Side-chain substitutions in a minibinder against a bAvd-like domain

The target is a bAvd-like domain-containing protein from the Patescibacteria group, and the sequence used may represent a single domain. Its site is a helical surface on which aliphatic and aromatic side chains lie alongside charged ones.

Target sequence: MSITRKLVQTYKLWHEFLAKFPKHSKHTLGTKIDLLFLETIEFIVGANYTDKIEKIISLKRASVKLDLLKFFLQISWEVKSLDNKKYISLSEKLNEIGRMLGGWIKSIK

Starting minibinder, 91 residues: MSFQEELLLKAVKALEKTGGKRDGQYNIIIFYFFLKENNLTFEEFLKMLDESEELAIEFLEFMKEFKKKYSKKEILEKAKKEAKEVKKRNQ

Predicted starting complex, target first:
């Protein structure tokens, strides 16, 4: 399964969890996480349509967004906006995506 | 009390309860110190991320360098010291 498909599947899962996000966090943490997911997808998808140099840049930008995404999901777990099960399911998938992204970047150099 | 101050206090409490064994809490402590060093609130950090990919890179590099410089024990001791000051400022 491609990185893009795995990331979109993870986003769909997150989107289900966002629906039950506490109201006080939804418009800060919830909105930021949602944007980071979409931006990560954007840079990964965009990398497929660029030359070698721009591909590496786009994938490294995706890597930065992915790292922030993981961190804000952790904050959401700490403030109880996500329960343990939801957090673990998202984080395991994003960790796998992170490993695939790192491998992709290395393969281009 | 600010959101990032609440995060710090929760992280310290969680690490004290677990004998230092919740690794994710050290990242939260380091985030607090990043915000303090840059004179940013959590809300300001979120807002600036919309405008600055460089801020994201700065934070991630700060965390990496902080972990190289300080052991987990040292990070927790710094956090405990700061938590005392946070409690003092808010009472």
């Amino acid at each position: 399964m491609s990185i893009t498909r795995k990331l979109v599947q993870t986003y769909k899962l997150w989107h289900e969890f966002l629906a039950k996000f506490p109201k006080h966090s939804k418009h800060t943490l919830g909105t930021k996480i949602d944007l980071l997911f979409l931006e990560t997808i954007e840079f990964i998808v965009g990398a497929n349509y660029t030359d070698k140099i721009e591909k590496i840049i786009s994938l490294k930008r995706a890597s930065v967004k992915l790292d922030l995404l993981k961190f804000f999901l952790q904050i959401s777990w700490e403030v109880k906006s996500l329960d343990n099960k939801k957090y673990i399911s998202l984080s395991e998938k994003l960790n796998e995506i992170g490993r695939m992204l790192g491998g992709w970047i290395k393969s281009i150099k | 009390m600010s959101f990032q101050e609440e995060l710090l206090l929760k992280a310290v409490k969680a690490l004290e309860k677990t004998g230092g064994k919740r690794d994710g809490q050290y990242n939260i402590i380091i985030f607090y110190f990043f915000l303090k060093e840059n004179n940013l609130t959590f809300e300001e950090f979120l807002k600036m991320l919309d405008e600055s990919e460089e801020l994201a890179i700065e934070f991630l590099e700060f965390m990496k360098e902080f972990k190289k410089k300080y052991s987990k024990k040292e990070i927790l001791e710094k956090a405990k010291k700061e938590a005392k000051e946070v409690k003092k400022r808010n009472q």

All structures and binding outcomes described here come from computation rather than measurement. Each trial makes substitutions in the best binder so far, called the parent, and is compared with it.

Trial 1 puts tyrosine in place of Asp50, which forms a salt bridge from binder helix 3 to target Lys32. The variant's predicted affinity decreases sharply. The tyrosine only grazes target Lys32 and Leu35, so a charge pair is probably lost with little packing in return.

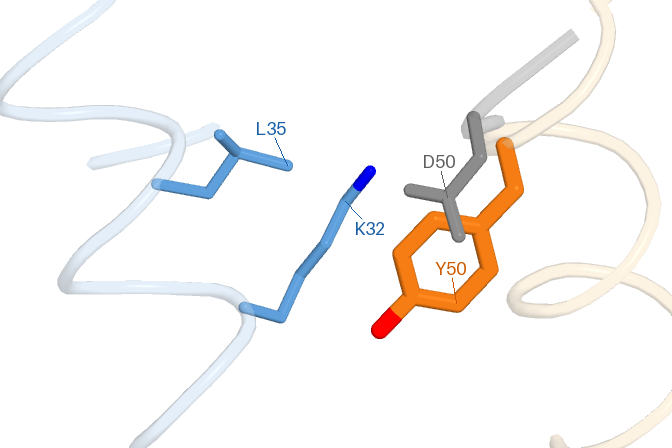
Tyrosine (orange) in place of binder Asp50 (gray), with target Lys32 and Leu35 (blue). In every panel, a dashed line is a polar contact in that particular model; the text follows the consensus of the predictions, so the two can differ.

Trial 2 combines serine in place of Leu46, which rests against target Lys32 and Phe72, with glutamate in place of Asp50, the partner of that lysine. The variant is predicted to behave as a compromised binder. Serine touches the lysine and makes a backbone hydrogen bond to it but loses Phe72, while glutamate keeps the salt bridge and reaches target Leu35. Lost hydrophobic contact may contribute, although the substitutions are not separated here.

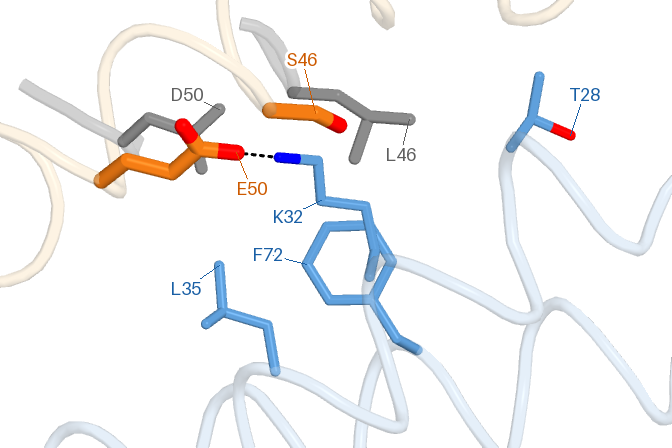
Serine and glutamate in place of binder Leu46 and Asp50, with target Thr28, Lys32, Leu35 and Phe72.

Trial 3 tests glutamate alone in place of Asp50, again opposite target Lys32. Its predicted affinity falls in the compromised class. Here glutamate scarcely meets the lysine, suggesting that side-chain length matters as well as charge.

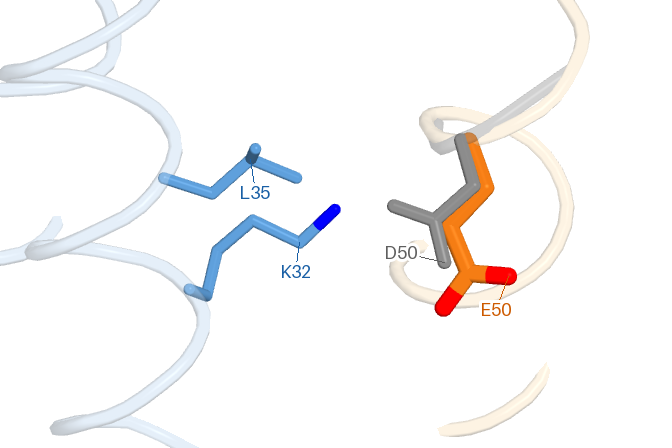
Glutamate in place of binder Asp50, with target Lys32 and Leu35.

Trial 4 introduces tyrosine in place of Leu7, a helix 1 residue touching target Ile75. In essence, the substitution pushes predicted binding downward. The ring lies against target Glu78 and Val79 instead, and binder Phe42 and Leu49 lose some packing. The larger side chain may shift how the binder sits.

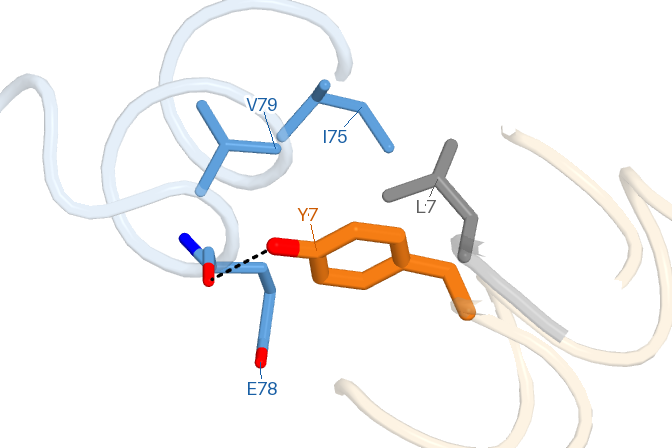
Tyrosine in place of binder Leu7, with target Ile75, Glu78 and Val79.

Trial 5 puts valine in place of Leu49, which spans target Leu68 and Phe72 from helix 3. This variant is expected to lose affinity. Valine retains only Leu68, probably because it is too short to cover both.

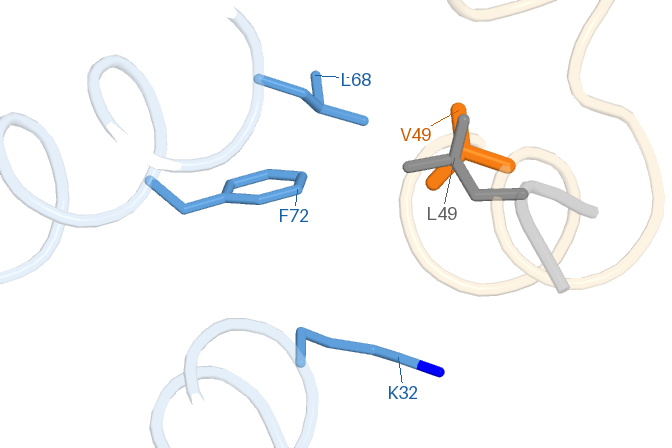
Valine in place of binder Leu49, with target Lys32, Leu68 and Phe72.

Trial 6 sets valine in place of Phe45, another helix 3 contact with target Phe72. Owing to this substitution, the modelled interaction is severely undermined. Valine makes no stable contact with the target, which suggests that the reach and broad face of the ring are needed.

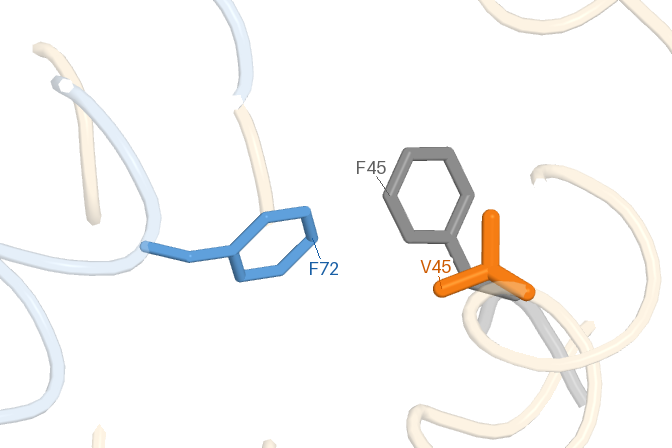
Valine in place of binder Phe45, with target Phe72.

Trial 7 pairs isoleucine in place of Lys10, on helix 1, with aspartate in place of Asn27, on helix 2. The lysine lightly brushes target Glu78 and Val79, and the asparagine target Phe71 and Gln74. Predicted affinity for the target increases, and both substitutions are carried forward. Isoleucine remains marginal, whereas aspartate settles against Phe71 and binder Gln25 gains packing with Glu78. A closer fit of helix 2 is plausible, but neither substitution can be credited alone.

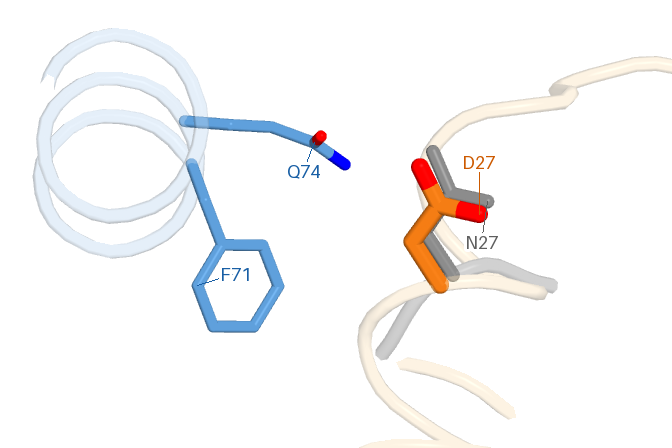
Aspartate in place of binder Asn27, with target Phe71 and Gln74.

Trial 8 puts lysine in place of Ser52, a loop residue without persistent target contact. The variant is predicted to behave much like the parent, which is retained. The lysine also stays clear of the target, which probably explains the indifference despite some packing lost elsewhere.

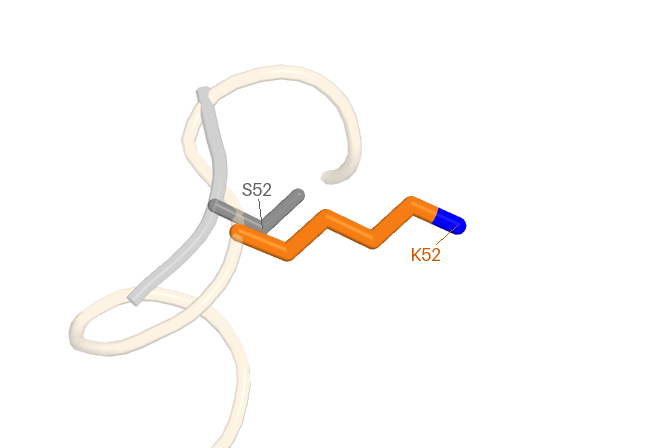
Lysine in place of binder Ser52, with no target residue close enough to draw.

Trial 9 introduces glutamate in place of Ala56, where helix 4 meets target Leu68. The computed affinity is classed as compromised. Glutamate keeps that contact and forms a salt bridge with target Lys65, but also approaches target Glu39. Repulsion between the acids, with packing lost elsewhere, may outweigh the new charge pair.

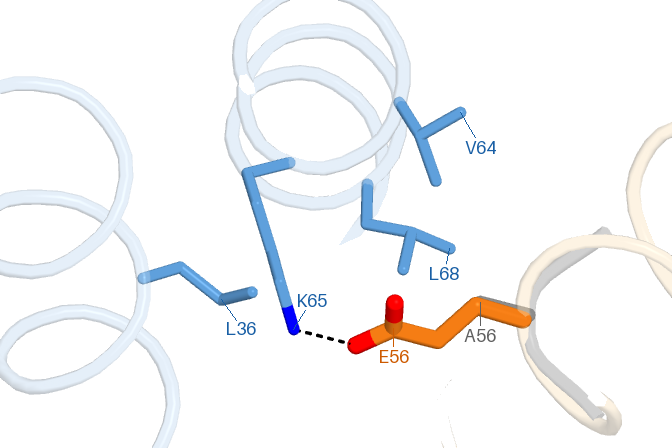
Glutamate in place of binder Ala56, with target Leu36, Val64, Lys65 and Leu68.

Trial 10 combines leucine in place of Gly24, which has a backbone hydrogen bond to target Gln74, with glycine in place of Phe45, the partner of target Phe72. Together they push predicted binding steeply downward. No reliable bound arrangement emerges, so new contacts cannot be assigned. Removing the ring is a likely contributor, given trial 6, while the effect of the leucine remains unknown.

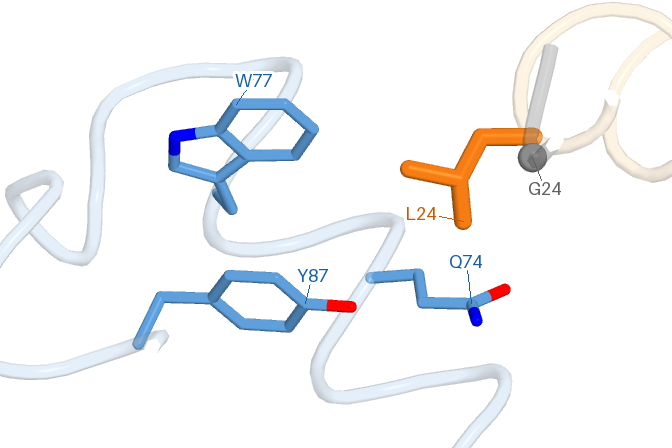
Leucine in place of binder Gly24, with target Gln74, Trp77 and Tyr87.

Trial 11 puts isoleucine in place of Ala11, a helix 1 residue with no lasting target contact. The variant is predicted to gain affinity and becomes the parent. Isoleucine reaches target Glu78, and binder Ile28 gains contact with target Gln74. The added bulk probably covers the nonpolar stem of the glutamate while leaving its charged tip to polar partners.

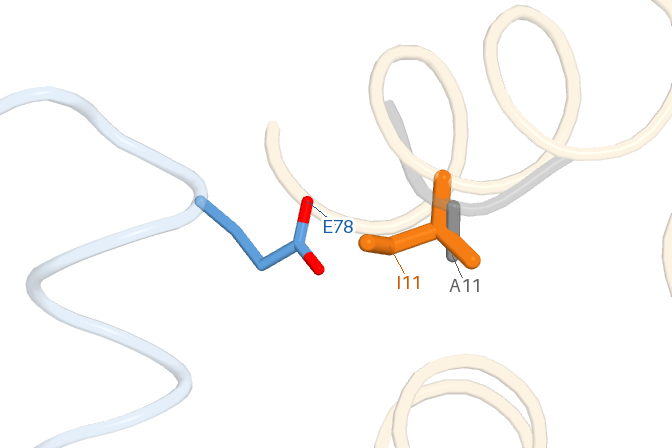
Isoleucine in place of binder Ala11, with target Glu78.

Trial 12 pairs tyrosine in place of Arg22 with tryptophan in place of Asp27. The loop arginine lies against target Trp77 and forms a salt bridge with target Glu78, while the aspartate touches target Phe71. With these substitutions, the modelled interaction is undermined. Tyrosine holds no target contact and tryptophan merely skims Phe71. The lost salt bridge is a plausible cause, though either substitution could be responsible.

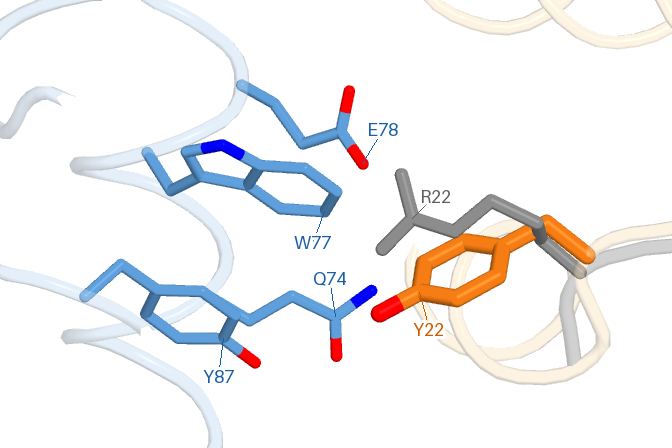
Tyrosine in place of binder Arg22, with target Gln74, Trp77, Glu78 and Tyr87.

Trial 13 joins valine in place of Leu46, which now touches target Thr28, Lys32 and Phe72, to glutamate in place of Ala56, beside target Leu68. Predicted affinity decreases greatly. Valine loses Thr28, and glutamate again pairs with target Lys65 while nearing target Glu39. The shorter side chain may compound the penalty seen in trial 9.

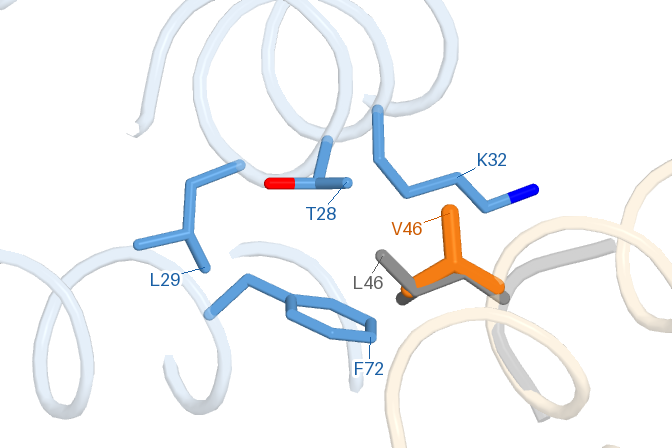
Valine in place of binder Leu46, with target Thr28, Leu29, Lys32 and Phe72.

Trial 14 repeats valine in place of Leu46, at the same target patch, with tryptophan in place of Phe34, a helix 2 residue lacking stable target contact. The variant is expected to behave as a weaker binder. Valine again loses target Thr28 and tryptophan gains nothing, while binder Arg22, Asp27 and Phe31 each give up contact. The bulkier ring might displace helix 2, but its effect cannot be separated from that of valine.

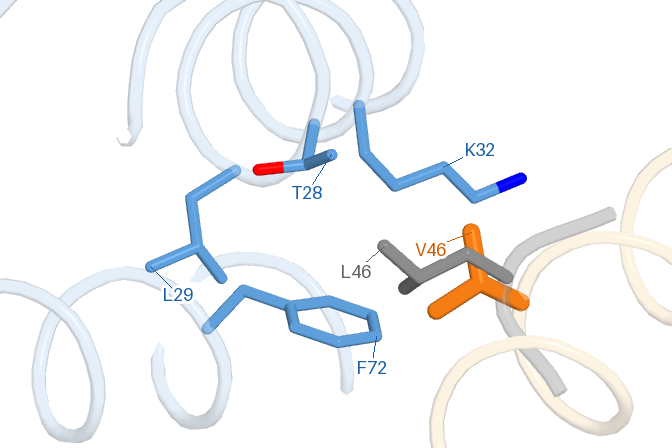
Valine in place of binder Leu46, shown beside target Thr28, Leu29, Lys32 and Phe72.

Trial 15 combines isoleucine in place of Leu49, now against target Lys32, Leu68 and Phe72, with glutamate in place of Asp50, which pairs with that lysine. Predicted affinity again belongs to the compromised class. Isoleucine keeps only Phe72, while glutamate preserves the salt bridge and touches target Leu35. Branching near the backbone may fit poorly at position 49, although glutamate was already unfavorable alone.

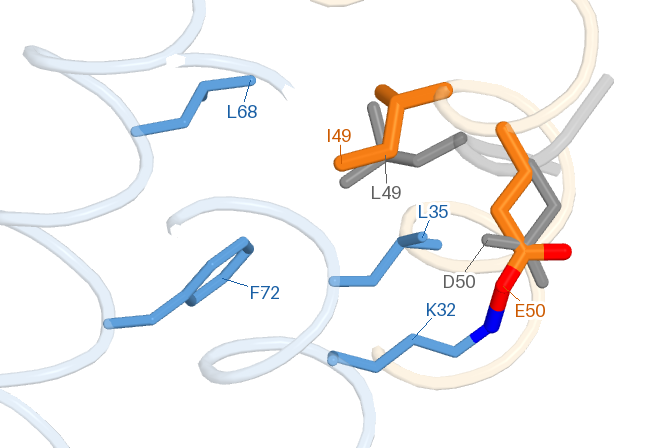
Isoleucine and glutamate in place of binder Leu49 and Asp50, with target Lys32, Leu35, Leu68 and Phe72.

Trial 16 puts isoleucine in place of Phe31, which covers target Phe71 and Ile75 from helix 2. The substitution drives predicted binding far downward. The binder can no longer be placed with confidence, so no new contacts explain the result, but hydrophobicity without the ring's shape appears insufficient.

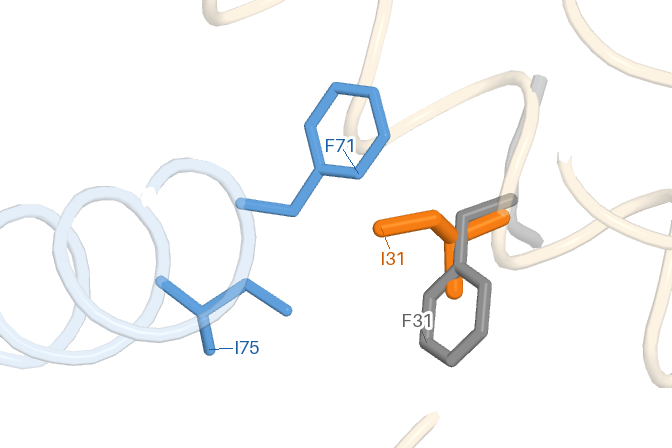
Isoleucine in place of binder Phe31, with target Phe71 and Ile75.

The best design is therefore that of trial 11, carrying Ile10, Ile11 and Asp27. Its interface is confidently modelled, and it is predicted to bind far better than the starting design.

Final sequence: MSFQEELLLIIVKALEKTGGKRDGQYDIIIFYFFLKENNLTFEEFLKMLDESEELAIEFLEFMKEFKKKYSKKEILEKAKKEAKEVKKRNQ

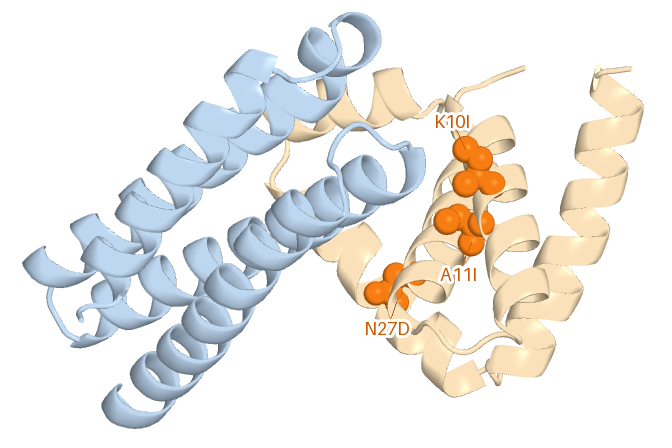
The final complex, with the target in pale blue, the binder in pale orange and the side chains that differ from the start as orange spheres.

The predictions favor a binder that covers the target's hydrophobic Leu68, Phe71, Phe72 and Ile75, using aromatic rings at binder positions 31 and 45 and leucines at 7, 49 and, less certainly, 46. Around this core they favor the short acid Asp50 opposite target Lys32, a small uncharged residue at 56, and isoleucine at 11 against target Glu78. Binder Ile10 and Asp27 are supported as a pair, and Arg22 is probably worth keeping beside target Trp77 and Glu78. They disfavor shrinking the core side chains, putting tyrosine at 7 or 50, lengthening the acid at 50, and bringing a negative charge near target Glu39, even when it gains a salt bridge.